Engineer: How does a binder cover exposed tryptophans while also satisfying the polar and charged groups around them? That is the problem on this Cyanovirin-N domain-containing protein from Cladosporiaceae.

The target is: MKPSTILPILILLFPQALAATDYQNAMTCGQRFPRINGAIEKFCYKKNTSGVVTNDLVIPSAYASIGSMFYGLRGNKLVVQITGQCSPAQWVPAQWCLSQFHEMCAQASHPLGWTWRNYGNYGCQRFEIKGG

The starting nanobody is: QVQLQESGGGLVQPGGSLRLSCAASGRSFSNYIDGWFRQAPGKGREFVASISSSGSSTDYTDSVKGRFTISRDNAKNTMYLQMNNLKPEDTATYYCARNELYRSGGRPSNENHWGQGTQVTVSS

Backbone model:
Amino acid sequence: MKPSTILPILILLFPQALAATDYQNAMTCGQRFPRINGAIEKFCYKKNTSGVVTNDLVIPSAYASIGSMFYGLRGNKLVVQITGQCSPAQWVPAQWCLSQFHEMCAQASHPLGWTWRNYGNYGCQRFEIKGG
Amino acid sequence: QVQLQESGGGLVQPGGSLRLSCAASGRSFSNYIDGWFRQAPGKGREFVASISSSGSSTDYTDSVKGRFTISRDNAKNTMYLQMNNLKPEDTATYYCARNELYRSGGRPSNENHWGQGTQVTVSS
């Protein structure tokens, strides 16, 4: 008879360390990559043709996939965008757009700030900061 | 998982009023934003209005400002859309939405939840 081995129930203690606040991430992003930080805010505070901030960013959309373009100190193109094929379309409130991009930017390991992460239901929202 | 259920749609004449409700049930995180979207046949979902979880911050699309009012009753975990002076262009299926931000294993996550929709038809 093989001895019965009862696998212990592994109680995973998730780290209780909270990520930095959005304010702290925005500050870190601004210190590390000031031009990327500006592009994030321009992108997430989507404006209509009258210049009024709206809260209607959805994925997919032309606005999101075109993104916000910015030029770095060397004249290099940078793009902040959200791509992906969400079905049905997924709303990204401006508050979450900002907080998610700020954290990505603050934590980016690439020296130019390039980074990406999937968000949303089933990960269909591809948040991206990249060179153009 | 949170579940969202709309009610209060119907057929109304131009200039009329309707009040939509969105009742939330099930497990929900405390950090979220709620909203109303609408979708006319052959079109994508259009943002109508949003409200913070506390009710202190609201936004509206331009075409409904002054006619629609979003509100919430947190004791009932329900949000509302009061629609006044309805026009034929307001005809659509209205969806409520909740987008939650939470952390699991130290990672942020956003989750978008939709209701099933309620039909609003404005016709003479």

Analyst: All structures and outcomes here are computed, with none measured in an assay. Numbering runs sequentially along each chain. The binder's CDR1, CDR3 and framework meet target Trp91 and Trp96, and CDR3 also reaches target Gln100 and Glu103 on a helix. Replacements are always in the binder, and the partners they touch belong to the target.

Engineer: What do N31T, Y32S and I33V do in CDR1?

Analyst: Asn31 rests against Trp96, Tyr32 grazes it, and Ile33 contacts Trp91, Pro93, Gln95 and Trp96. The candidate is predicted to be harmless but no better, so the start remains the running best. The new residues keep the same partners, suggesting some tolerance for smaller side chains here.

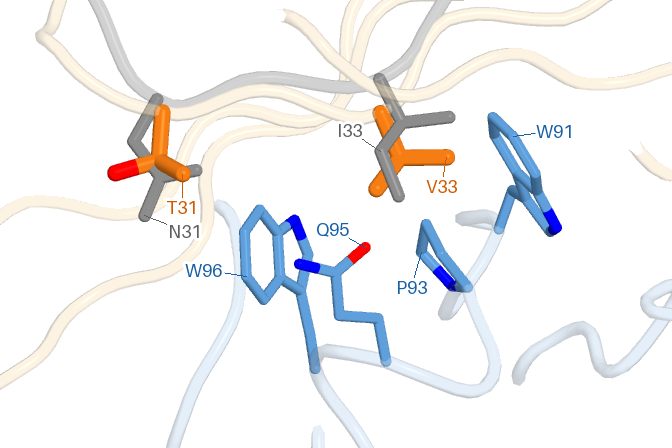
I33V and N31T beside target Trp91, Pro93, Gln95 and Trp96, with old side chains gray, new ones orange and target residues blue. The close-ups each come from a single predicted structure, whose polar contacts are dashed; a bond that most other predictions lack is treated as absent in the text.

Engineer: And D34S with P108G?

Analyst: Asp34 in CDR1 brushes Trp91, while Pro108 in CDR3 lies against Glu103. Predicted binding is about unchanged, and neither is kept. Ser34 still brushes Trp91, Gly108 only skims Glu103 and Tyr119, and binder Phe37 gains contact with Asp56. The proline apparently contributes little.

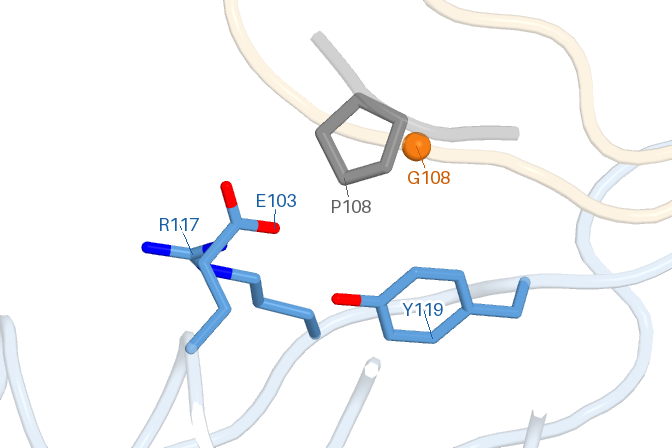
P108G near target Glu103, Arg117 and Tyr119.

Engineer: What about I33A, N110Y and N112S?

Analyst: Ile33 spans both tryptophans. In CDR3, Asn110 hydrogen-bonds to Gln100 and Gln125, while Asn112 touches Gln90 and Trp91 and bonds to the Trp91 backbone and Asn121. This combination is predicted to weaken binding greatly, and yields no reliable pose. Disrupted hydrogen bonds are a plausible cause, though alanine also offers less surface.

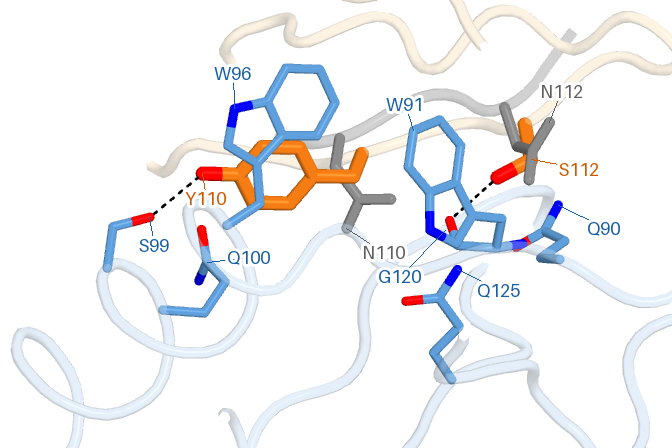
N110Y and N112S among target Gln90, Trp91, Gln100 and Gln125.

Engineer: How do G35L and L101F fare?

Analyst: Gly35 in CDR1 just reaches Trp91, and Leu101 in CDR3 leans on Trp96. The pair is predicted to be very harmful. The binder cannot be placed confidently, so crowding by either larger side chain is only a guess.

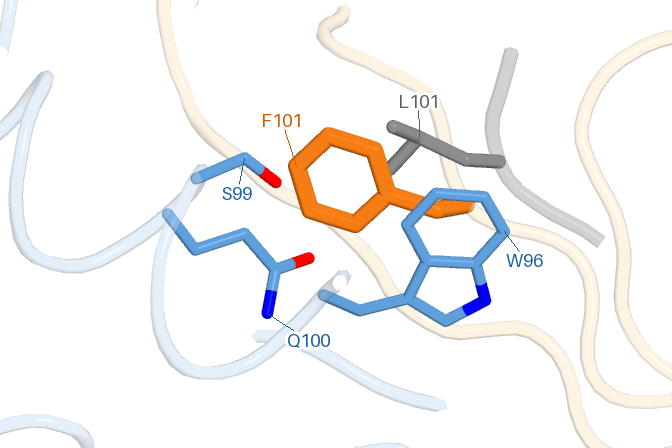
L101F laid onto the earlier design's pose, near target Trp96, Ser99 and Gln100.

Engineer: What follows from N31L and R107G?

Analyst: Asn31 touches Trp96, and Arg107 in CDR3 sits near the similarly charged target Arg117. Binding is predicted to weaken, with no dependable pose. Removing a repulsion might be expected to help, so the contacts do not explain this result.

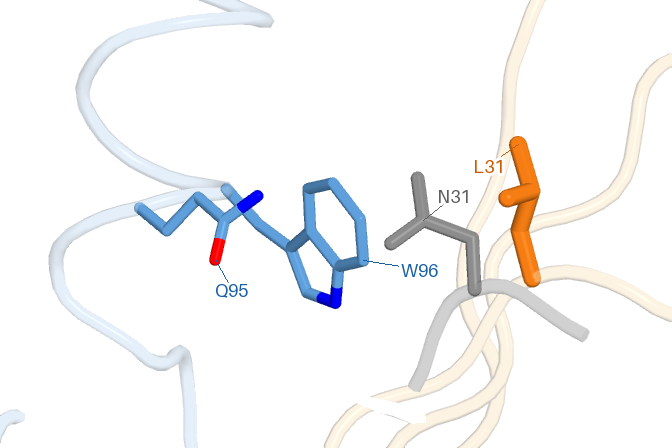
N31L beside target Gln95 and Trp96.

Engineer: And I33K with N110V?

Analyst: Ile33 covers the patch around Pro93, and Asn110 bonds to Gln100 and Gln125. These replacements are predicted to weaken binding sharply, leaving the pose uncertain. Lysine brings charge to a largely nonpolar patch and valine has no hydrogen-bonding side chain, so either could be responsible.

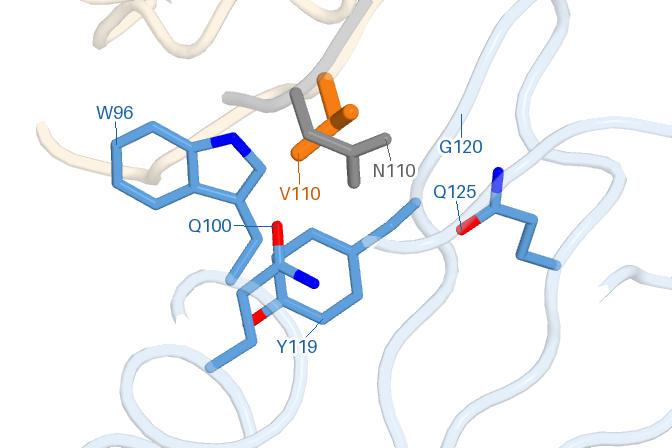
N110V near target Trp96, Gln100, Tyr119 and Gln125.

Engineer: What happens with I33V, L101T and R103G?

Analyst: Ile33 and Leu101 both touch Trp96, while binder Arg103 in CDR3 forms a salt bridge with target Glu103. The set is predicted to be very harmful, and no trustworthy pose emerges. Since I33V is tolerated in the first candidate, suspicion falls on losing the leucine, the salt bridge or both.

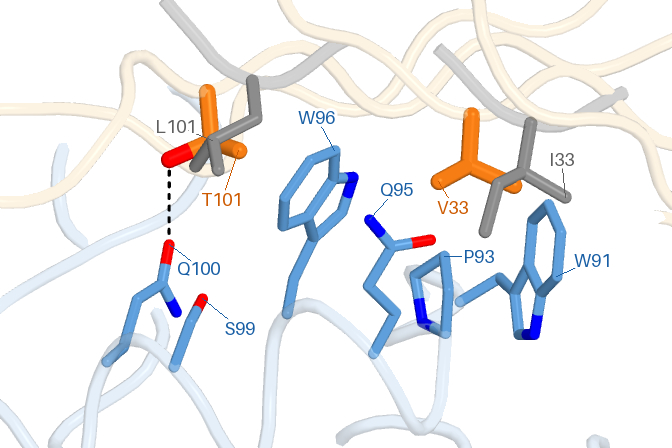
I33V and L101T with target Trp91, Pro93, Trp96 and Gln100.

Engineer: How about N31D, I33T and P108L?

Analyst: Asn31 touches Trp96, Ile33 spans both tryptophans, and Pro108 meets Glu103. This candidate is predicted to strengthen binding greatly and becomes the running best. Asp31 only grazes Trp96, and Thr33 keeps just Trp91 and Pro93. Leu108, however, lies along Ser99, Gln100 and Glu103, and its backbone hydrogen-bonds to Glu103. Leucine offers more reach and the backbone NH that proline lacks, which may explain the gain, although no replacement is isolated.

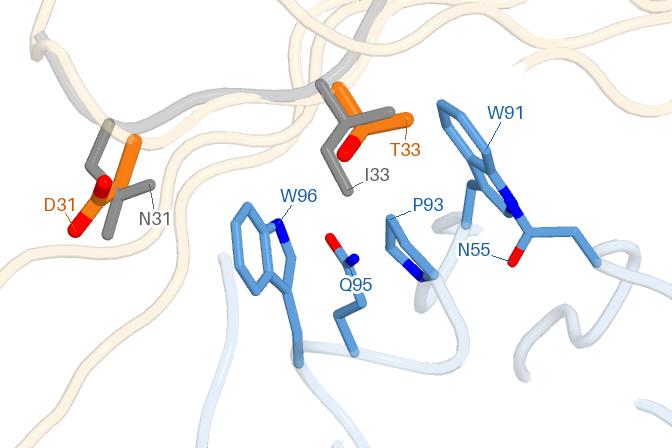
I33T and N31D beside target Trp91, Pro93 and Trp96.

Engineer: From there, what do A97R and L108Q do?

Analyst: Ala97 in CDR3 sits against Trp91, and Leu108 lines the helix. Binding is predicted to weaken severely, without a credible pose. Arginine may be too large for alanine's space, or glutamine may fit the helix less well than leucine.

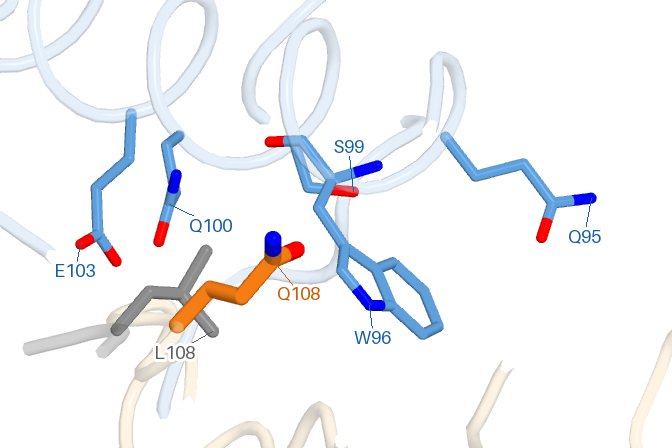
L108Q laid onto the earlier design's pose, near target Ser99, Gln100 and Glu103.

Engineer: And D31S, T33A and L101P?

Analyst: Asp31 skims Trp96, Thr33 touches Trp91 and Pro93, and Leu101 now contacts Trp96 and Gln100. Together they are predicted to be very harmful replacements. The pose is unresolved, but proline could distort CDR3 and alanine could leave Trp91 less covered.

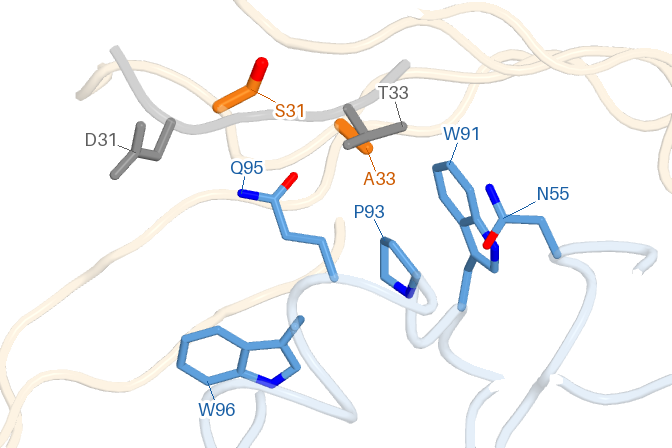
T33A and D31S near target Trp91, Pro93 and Trp96.

Engineer: What about A97E, S109F and N112G, all in CDR3?

Analyst: Ala97 meets Trp91, Ser109 brushes Gln100 and Tyr119, and Asn112 touches Gln90 and bonds to the Trp91 backbone and Asn121. The prediction is much weaker binding. Glu97 and Phe109 keep their predecessors' partners and binder Asp31 settles against Trp96, but Gly112 retains only its backbone bond to Asn121. Those lost contacts, or a carboxylate pressed against Trp91, probably account for it.

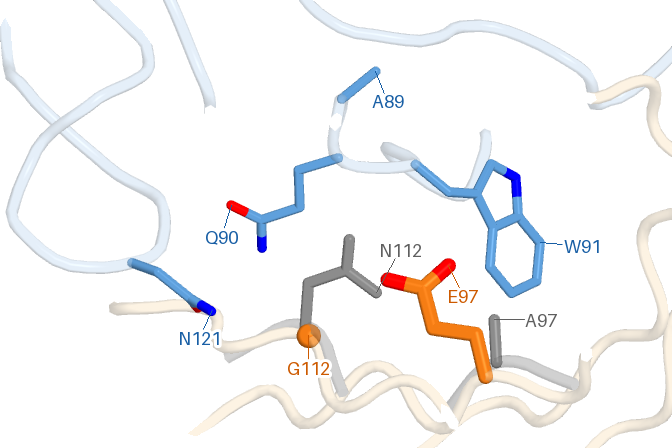
N112G and A97E among target Ala89, Gln90, Trp91 and Asn121.

Engineer: How do N99V and Y102I fare?

Analyst: Asn99 in CDR3 touches Pro93 and Trp96 and hydrogen-bonds to Trp96 and the Trp91 backbone. Binder Tyr102 has no consistent partner. The pair is predicted to be helpful, and both join the running best. Val99 nestles against Trp91, Pro93 and Trp96, keeping its backbone bond to Trp96. Elsewhere in the binder, Asp31 gains contact with Trp96 and Ser109 bonds to the Gly120 backbone, while Leu108 loses Gln100 and Trp114 loses its bond to the Ala89 backbone. Nonpolar contact may suit these rings better than an amide does, though Ile102 could contribute indirectly.

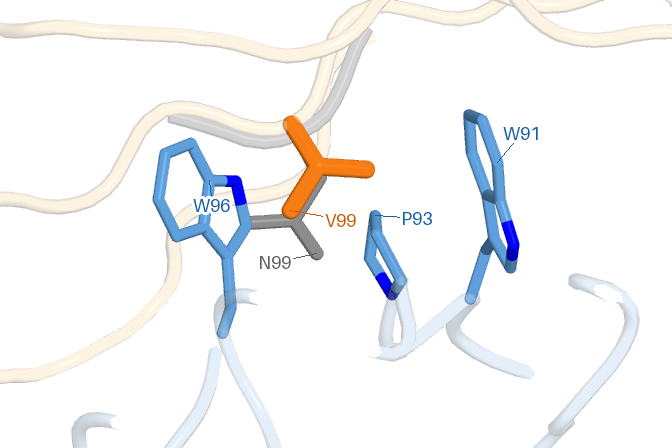
N99V beside target Trp91, Pro93 and Trp96.

Engineer: What follows from G35D, E100I and N112I?

Analyst: Gly35 grazes Trp91, Glu100 in CDR3 grazes Trp96, and Asn112 bonds to the Trp91 backbone and Asn121. This candidate is predicted to weaken binding greatly and has no reliable pose. Plausible causes are a buried charge near Trp91 and the loss of the asparagine's amide.

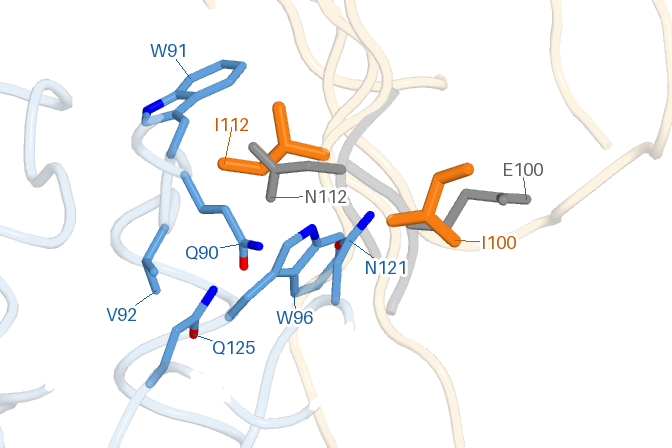
N112I and E100I laid onto the earlier design's pose, near target Gln90, Trp91, Trp96 and Asn121.

Engineer: And G35M with L101V?

Analyst: Gly35 lies at the edge of Trp91, and Leu101 rests on Trp96 and Gln100. The pair is predicted to be very harmful, with placement uncertain. Methionine may not fit where glycine does, and valine may fall short of the helix.

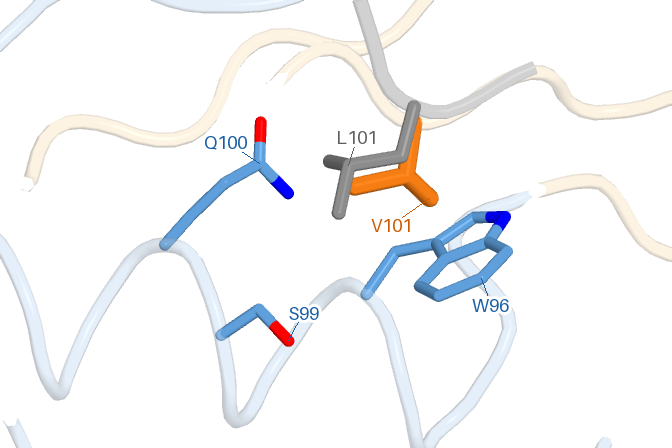
L101V laid onto the earlier design's pose, beside target Trp96, Ser99 and Gln100.

Engineer: What do L101R, R103E and L108H do?

Analyst: Leu101 touches Trp96 and Gln100, Arg103 touches Ala19 and pairs with target Glu103, and Leu108 meets Ser99 and that same glutamate. Predicted binding weakens sharply. Arg101 keeps Trp96, and His108 hydrogen-bonds to target Glu103 and Arg117, but the binder's new Glu103 finds no steady partner. Binder Ser109 loses its bond to Gly120, and Asn110 loses Gln125 and its backbone bond to Gln100. The charge reversal may repel the target's glutamate and unsettle the loop.

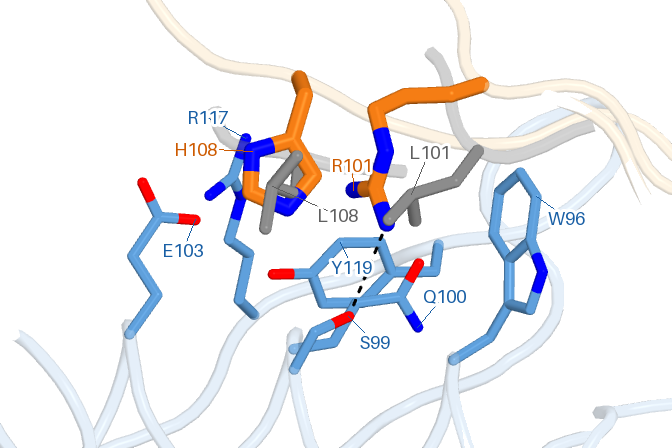
L108H and L101R among target Trp96, Gln100, Glu103 and Arg117.

Engineer: How about D31L and N112T?

Analyst: Asp31 rests on Trp96, while Asn112 engages Gln90, Trp91 and Asn121. These replacements are predicted to be very harmful. The pose shifts: Leu31 meets Pro15 instead, and Thr112 bonds to Gln90 and the Trp91 backbone but loses Asn121. Among other rearrangements, binder Phe47 gains Trp91, while Thr33 loses Pro93 and Ser50 loses its bond to Asn55. Either replacement might pull the interface out of register.

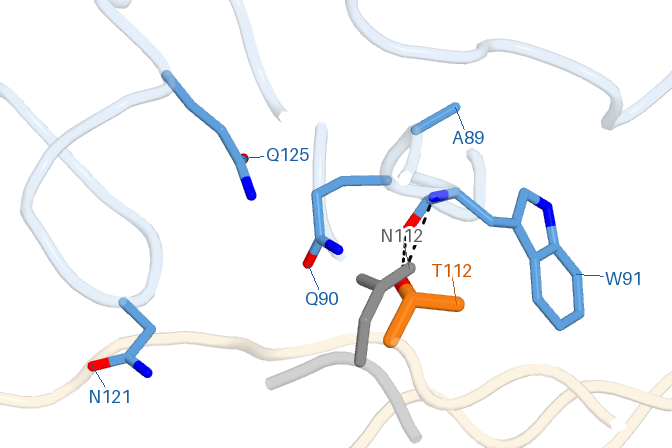
N112T near target Gln90, Trp91 and Asn121.

Engineer: Which design is best overall?

Analyst: The one carrying N31D, I33T, N99V, Y102I and P108L. It is predicted to bind much more strongly than the start, with a confidently modelled interface.

Its sequence is: QVQLQESGGGLVQPGGSLRLSCAASGRSFSDYTDGWFRQAPGKGREFVASISSSGSSTDYTDSVKGRFTISRDNAKNTMYLQMNNLKPEDTATYYCARVELIRSGGRLSNENHWGQGTQVTVSS

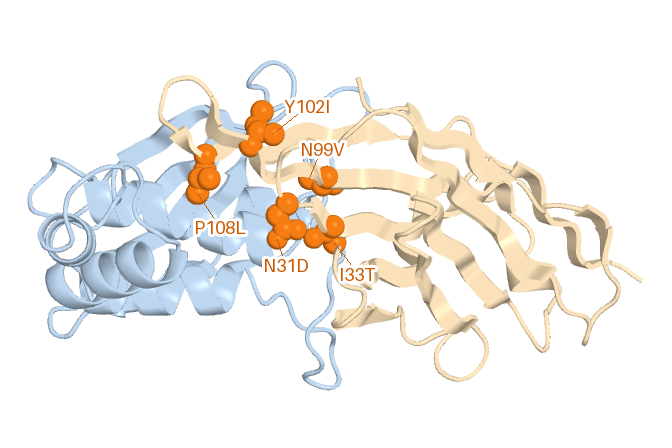
The whole final complex, with the target pale blue, the binder pale orange and side chains that differ from the start as orange spheres.

Engineer: So what does this target want from a binder?

Analyst: The predictions favor compact, uncharged side chains against target Trp91, Pro93 and Trp96, supplied by binder Thr33, Ala97 and Val99, with framework Phe37 also covering Trp91. Along the helix they favor leucines at binder positions 101 and 108, and a positive Arg103 facing target Glu103. At the polar rim, they favor the amides of binder Asn110, for Gln100 and Gln125, and Asn112, for the Trp91 backbone.

They disfavor candidates with bulk or charge at binder positions 35 and 97, lysine or alanine at 33, or the loss of Leu101, Arg103, Asn110 or Asn112. Because every candidate combines replacements, each of these preferences remains an inference.